Student: The target is a 2'-5' RNA ligase from the Parcubacteria group.

Target sequence: MNKQNIGYITANFLEKEKIEIINWSKIINNKDLYFAKKDGKIDGGNVTGDLHLTLFYGFDEDKINKNYIEKIINNVNLGSIEIGDMSTFSFPGQEYKVLYLAIKDNEGRIKECHEELKNLPHFAEYQKFKFTPHVAIAFLKKEFDETIVTYNGPRFLHIKKIVYHSKGKTIS

Starting binder: GYEIRPKKLYNPETGKVRVLFLLFDYDDDDEPDEPEVLFEEEYDEDENVDIEELIEDFFPVFLGP

Predicted structure:
């Protein structure tokens, strides 16, 4: 795979709402969470400090005008973010599955934002995957039966800020 | 929960390989006959598409790195 300088944009939520989701997710026992070592650190489990909605992934960082990105970010209005079903996804052969909250996007504001952002310089290969707005909340062991858990966190989330990222750098 | 299943389908009449990522709900045996398609692309046979590389591309799109 060719090395690329990739940018992406996420929506971040009010701290109170993120805390409510994190507190709810603690109902899942640590024994049922998936953890893996990465660079000597234990990673995985509940998504605690990085709850977000990805609006667009795959900007061509070398061609993006960052002042123009800031203008776009300041004009985005997504309204209230309605949470749909909680579910999981995985690939065959993986030891884990990702627990996520689906986003209903009833008014199409998230899809419209994504399509507007698609007009900026980007790597086309990342736009061949269906855009499915969601919030990842935990990494689970594959054998855990998540159907015994009911989501009882906020049904609506509100945007604190929209952030551009460039391989670990943040424009905010 | 869902499982995202990659498939390669060879068409001998065109010499093309069609790659699909299909969404299956393994908790519901009443799934529709046509599973949801998350990715579909057609390649020439000699492009030697690597499914593992496509999976790596999908994760950042779905999760945000």
């Amino acid at each position: 795979m060719n090395k690329q300088n990739i940018g992406y944009i996420t929506a971040n939520f009010l701290e109170k709402e993120k805390i409510e989701i994190i507190n709810w997710s603690k109902i899942i026992n640590n024994k049922d969470l998936y953890f893996a070592k990465k660079d000597g650190k234990i990673d995985g489990g509940n998504v605690t400090g990085d709850l977000h909605l990805t609006l667009f992934y795959g900007f061509d960082e070398d061609k993006i005008n960052k002042n123009y990105i800031e203008k776009i970010i300041n004009n985005v209005n997504l309204g209230s973010i309605e949470i749909g079903d909680m579910s999981t996804f995985s690939f065959p052969g993986q030891e884990y599955k990702v627990l996520y909250l689906a986003i209903k996007d009833n008014e199409g504001r998230i899809k419209e934002c994504h399509e507007e952002l698609k007009n900026l310089p980007h790597f086309a290969e990342y736009q061949k995957f269906k855009f499915t707005p969601h919030v990842a909340i935990a990494f689970l062991k594959k054998e855990f039966d998540e159907t015994i858990v009911t989501y009882n966190g906020p049904r609506f989330l509100h945007i604190k800020k929209i952030v551009y990222h460039s391989k670990g750098k943040t424009i905010s | 929960g869902y499982e995202i299943r990659p498939k390669k389908l060879y068409n001998p009449e065109t010499g093309k390989v069609r790659v699909l990522f299909l969404l299956f709900d393994y908790d519901d045996d009443d799934e529709p006959d046509e599973p949801e398609v998350l990715f579909e692309e057609e390649y020439d046979e000699d492009e030697n598409v690597d499914i593992e590389e496509l999976i790596e591309d999908f994760f950042p799109v779905f999760l945000g790195p």

All structures and binding outcomes here are computed predictions, not measurements.

The first step puts valine in place of the binder's Phe39 and serine in place of its Phe62. Phe39 lies against the target's Lys128 and Phe129, and Phe62 against its Phe89, Thr132 and His134. Would this make predicted binding worse or better?

Tutor: Far worse. No reliable bound arrangement emerges. Losing two large rings probably removes much packing, though neither replacement can be blamed alone.

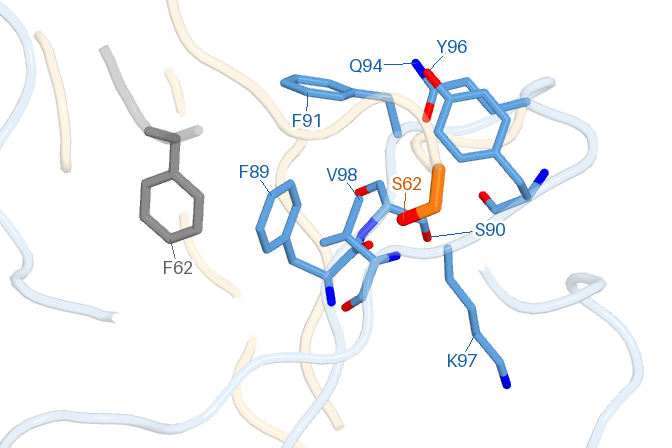
Serine in place of Phe62, overlaid on the parent's pose near the target's Phe89, Phe91 and Tyr96, with the old side chain gray, the new one orange and target residues blue. Here and below, any dashes link polar atoms that lie close in one sampled model; only those that persist from model to model count as bonds in the text.

Student: How is the computed favourability of binding affected by arginine alone in place of Phe62, the helix residue touching those same three target residues?

Tutor: It drops sharply, again without a trustworthy pose. In this sequence, arginine apparently cannot make up for the ring's packing.

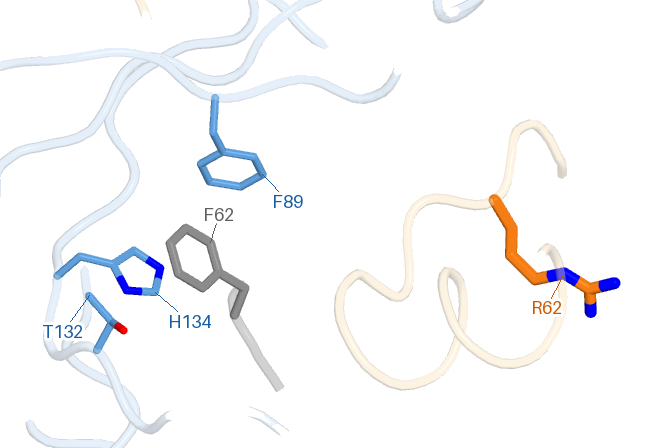
Arginine in place of Phe62, overlaid on the parent's pose beside the target's Phe89, Thr132 and His134.

Student: Does tyrosine in place of Phe39, on the binder's third strand against the target's Lys128 and Phe129, favour predicted binding or disfavour it?

Tutor: It favours it, and this becomes the parent sequence. Tyrosine keeps both contacts. Its hydroxyl may suit a partly exposed spot beside a lysine, but no new contact explains the gain.

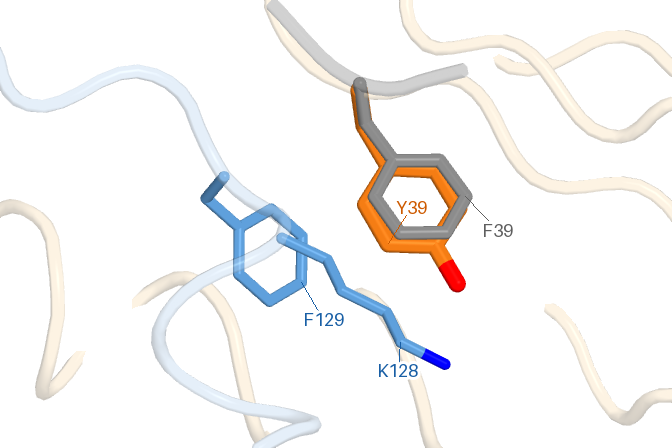
Tyrosine in place of Phe39, with the target's Lys128 and Phe129.

Student: Next come aspartate in place of Glu41, which forms a salt bridge with the target's Lys128, and lysine in place of Pro60, which touches the target's Tyr57. A help, a hindrance, or neither?

Tutor: A predicted help, and both join the parent sequence. The salt bridge and the Tyr57 contact persist. The binder's Tyr2 gains the target's Phe89, while its Leu63 loses Phe89 and Val98. Removing a proline may steady the helix, but the two contributions cannot be separated.

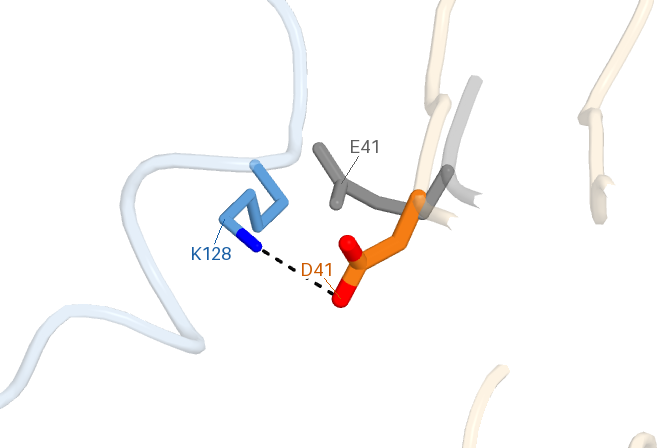
Aspartate in place of Glu41, with the target's Lys128.

Student: Phe62 now rests on the target's Phe89 and His134. Would glutamate in its place make modelled binding worse or better?

Tutor: Far worse. Glutamate keeps those contacts and the backbone hydrogen bond to His134, but the binder's Tyr2 loses its hold on the target's Ser87, Thr88 and Phe89. A negative charge may be costly in this partly buried site.

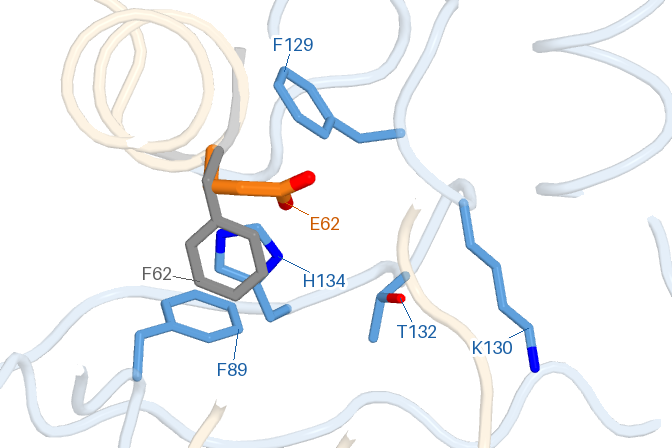
Glutamate in place of Phe62, with the target's Phe89, Thr132 and His134.

Student: The binder's Leu38 touches the target's Lys130 and shares a backbone hydrogen bond with it. How does alanine in its place affect computed favourability?

Tutor: It is essentially unaffected, so the parent sequence stays. The side-chain contact goes and some others shift, but the hydrogen bond survives. The backbone probably matters most here.

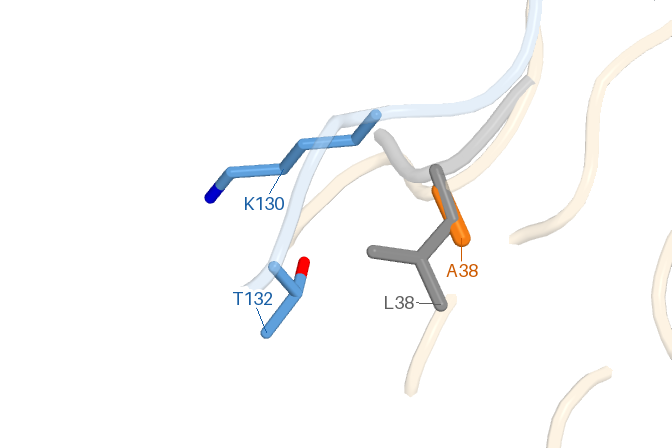
Alanine in place of Leu38, with the target's Lys130 and Thr132.

Student: Ile4, on the binder's first strand, sits against the target's Phe89 and Phe91 and pairs its backbone with Ser90. Does asparagine in its place favour binding or disfavour it?

Tutor: The prediction strongly disfavours it, giving no dependable complex. A polar amide is probably a poor partner for two aromatic rings, and asparagine is also less suited to a strand.

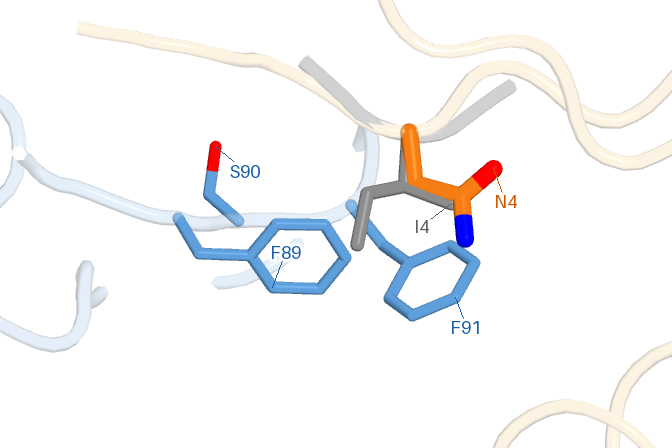
Asparagine in place of Ile4, with the target's Phe89, Ser90 and Phe91.

Student: What is your verdict on arginine in place of Phe62 in the present parent sequence, where the ring meets the target's Phe89 and His134?

Tutor: A predicted help, and it is carried forward. Arg62 hydrogen bonds to the target's Thr132, lies along Thr132 and His134, and keeps the backbone bond to His134. The binder's Phe59 and Leu63 also reach the target's Val98. This same replacement fares far worse in the starting binder, so Tyr39, Asp41 and Lys60, singly or together, presumably allow a pose that accommodates it.

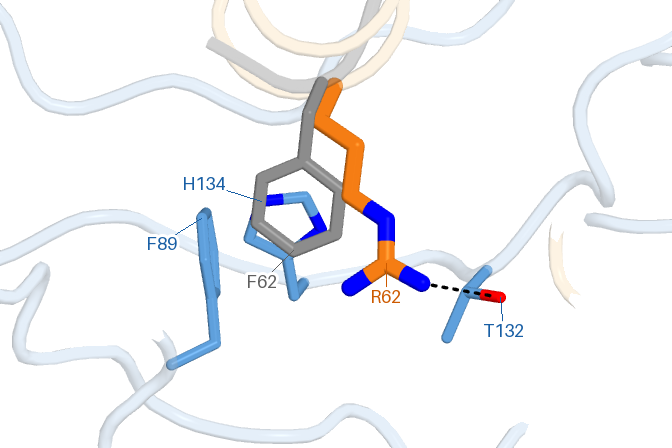
Arginine in place of Phe62, with the target's Phe89, Thr132 and His134.

Student: Now take asparagine in place of Pro32, a loop residue without steady target contact, and valine in place of Pro65, which touches the target's Tyr8 and Tyr57. Is predicted binding worse or better?

Tutor: Neither, and the pair is not kept. Asn32 stays clear of the target. Val65 exchanges the tyrosine contacts for a backbone hydrogen bond to the target's Lys167, perhaps an even trade.

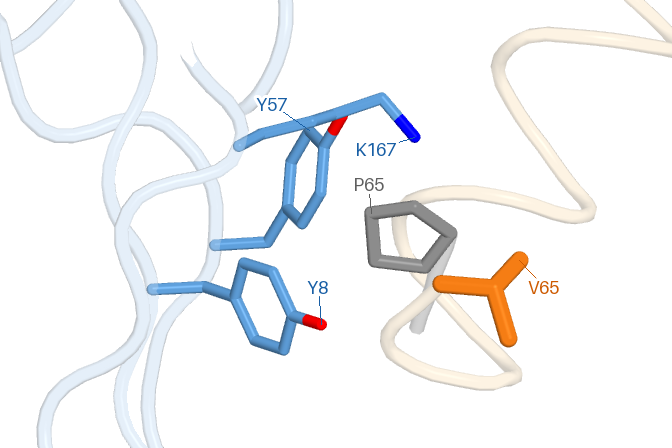
Valine in place of Pro65, with the target's Tyr8, Tyr57 and Lys167.

Student: The binder's helix residue Leu54 only grazes the target's Phe129. What does phenylalanine in its place do to computed favourability?

Tutor: It goes down steeply, and no convincing pose remains. The bulky ring may crowd the interface or disturb the helix's fit within the binder, though there are no contacts to confirm either.

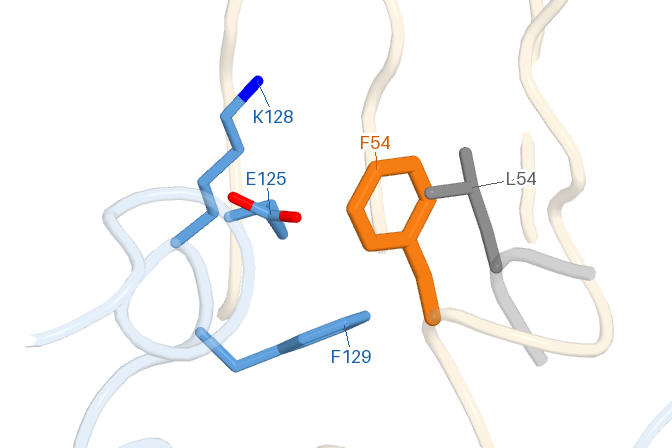
Phenylalanine in place of Leu54, with the target's Glu125, Lys128 and Phe129.

Student: Phe59, in the same helix, nestles among the target's Phe89, Phe91, Tyr96 and Val98. Does glutamate in its place favour predicted binding or disfavour it?

Tutor: Neither, it seems, so Phe59 stays. Glutamate retains only Tyr96 of those four, but hydrogen bonds to it and to the target's Gln94. Polar bonds at the patch's edge may offset the lost packing.

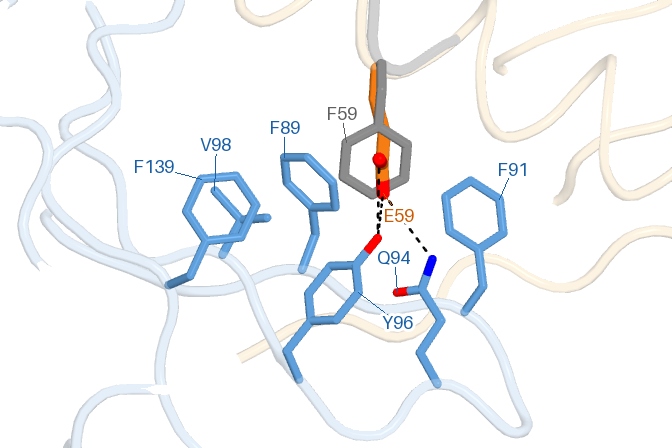
Glutamate in place of Phe59, with the target's Phe89, Phe91, Gln94 and Tyr96.

Student: Consider alanine in place of Asp27, a loop residue with no lasting target contact, together with valine in place of Pro65, beside the target's Tyr8 and Tyr57. Help or hindrance?

Tutor: Neither, really, by prediction, and both are dropped. Ala27 makes no steady contact. Backbone hydrogen bonds form from Val65 to the target's Lys167 and from the binder's Gly64 to the target's Tyr8, suggesting an adaptable tail.

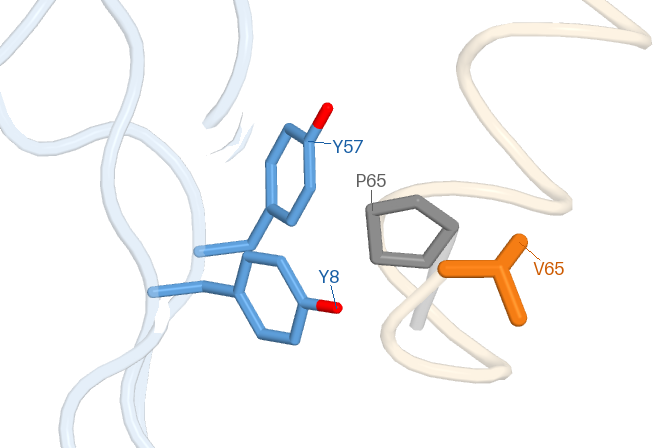
Valine in place of Pro65, with the target's Tyr8 and Tyr57.

Student: Would phenylalanine in place of Pro6, which touches the target's Phe91, plus isoleucine in place of Leu54, which brushes its Phe129, make modelled binding worse or better?

Tutor: Worse, so the parent sequence stands. Ile54 settles against Phe129, but Phe6 has no stable target contact. The lost Phe91 contact could be responsible, as could isoleucine's weaker preference for helices.

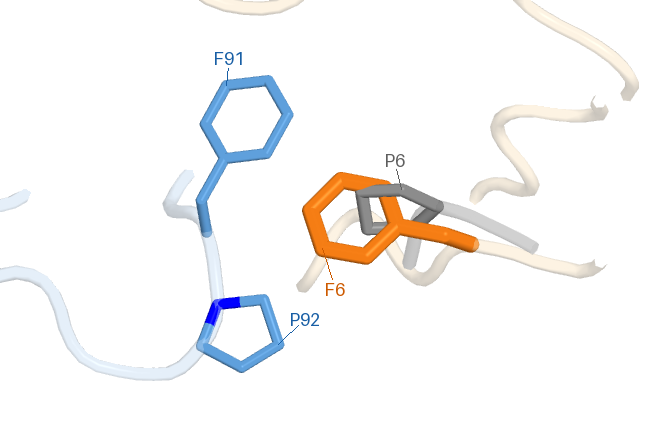
Phenylalanine in place of Pro6, with the target's Phe91 and Pro92.

Student: How is computed favourability affected by leucine in place of Phe59, again amid the target's Phe89, Phe91, Tyr96 and Val98?

Tutor: It hardly moves, and leucine is not adopted. It keeps only Phe89, while the binder's Glu52 gains a hydrogen bond to the target's Gln94. Taken with glutamate, this suggests the ring at 59 is dispensable despite its broad contact.

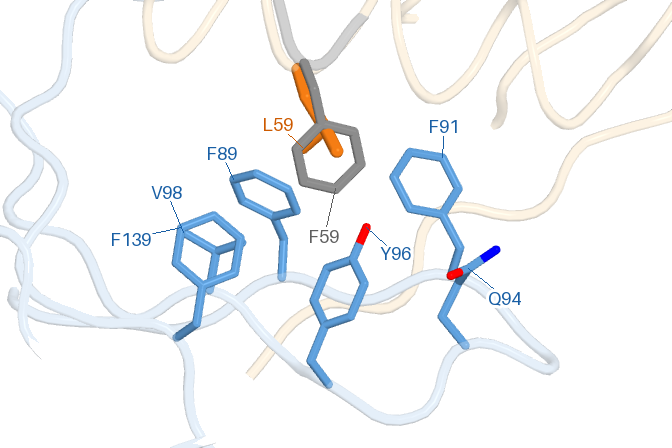
Leucine in place of Phe59, with the target's Phe89, Phe91, Tyr96 and Val98.

Student: Here is glutamate in place of Asn48, in a loop with no steady target contact, and valine in place of Pro65, against the target's Tyr8 and Tyr57. Is binding favoured or disfavoured?

Tutor: Neither, the prediction suggests, and the parent sequence is unchanged. Glu48 stays off the target and Val65 only skims the tyrosines, so close packing at the tail seems optional.

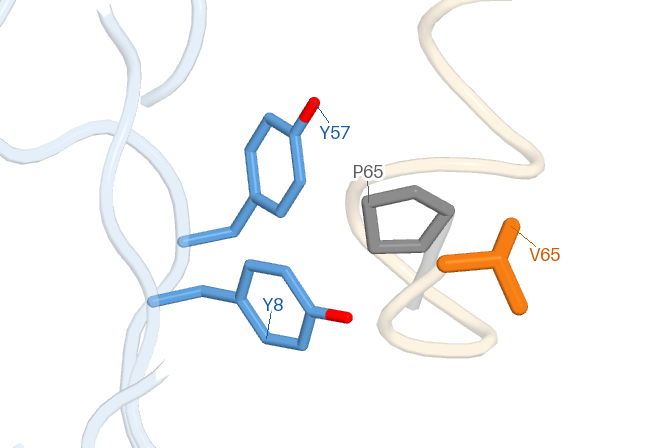
Valine in place of Pro65, with the target's Tyr8 and Tyr57.

Student: And your verdict on tyrosine in place of Phe24, on the binder's second strand, without consistent target contact?

Tutor: Neither help nor hindrance is predicted, and Phe24 stays. Tyrosine makes no steady contact either, so its hydroxyl presumably adds nothing to the interface.

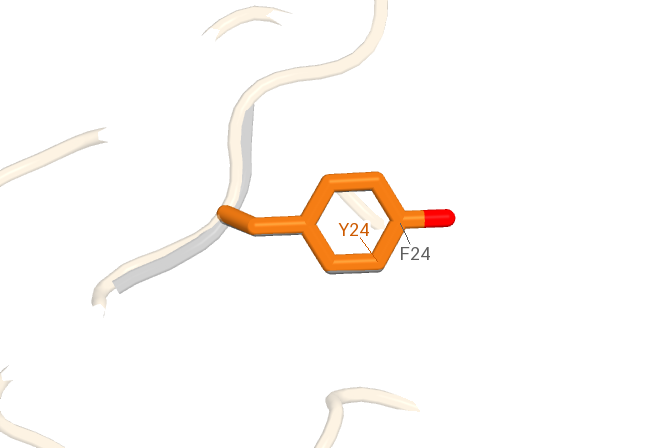
Tyrosine in place of Phe24, with no target residue near enough to draw.

Student: Which design comes out best overall?

Tutor: The one carrying Tyr39, Asp41, Lys60 and Arg62. It is predicted to bind far better than the starting binder, with a confidently modelled interface.

Final binder: GYEIRPKKLYNPETGKVRVLFLLFDYDDDDEPDEPEVLYEDEYDEDENVDIEELIEDFFKVRLGP

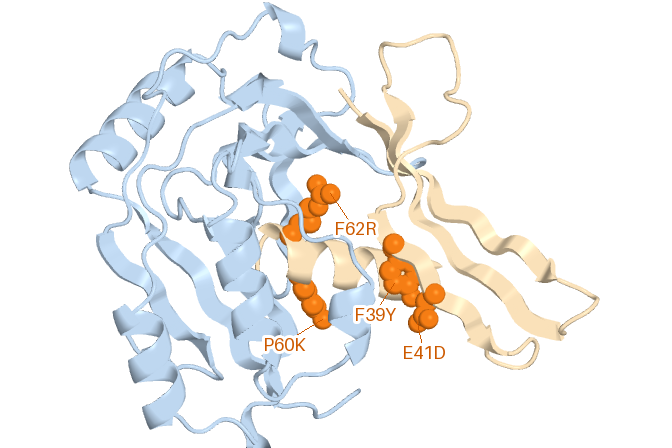
The whole final complex, with the target pale blue, the binder pale orange and the side chains that differ from the start as orange spheres.

Student: What does this target want from a binder?

Tutor: The predictions favour backbone pairing on two sides: binder residues 2 and 4 with the target's Thr88 and Ser90, and residue 38 with its Lys130. Between them, they favour hydrophobic cover for the target's Phe89, Phe91 and Phe129, supplied by binder residues including Ile4, Ile55, Phe58 and Val61, though only Ile4 among these is tested.

Beside the target's Lys128, tyrosine is preferred to phenylalanine at binder position 39, and an acidic residue at 41 maintains a salt bridge. Position 62 does best with arginine reaching the target's Thr132 and His134, but only in the sequence carrying Tyr39, Asp41 and Lys60. Positions 24, 38, 59 and 65 and the loop sites tried appear tolerant.

The predictions argue against asparagine at 4, glutamate at 62 and phenylalanine at 54, as well as valine at 39 paired with serine at 62, and phenylalanine at 6 paired with isoleucine at 54.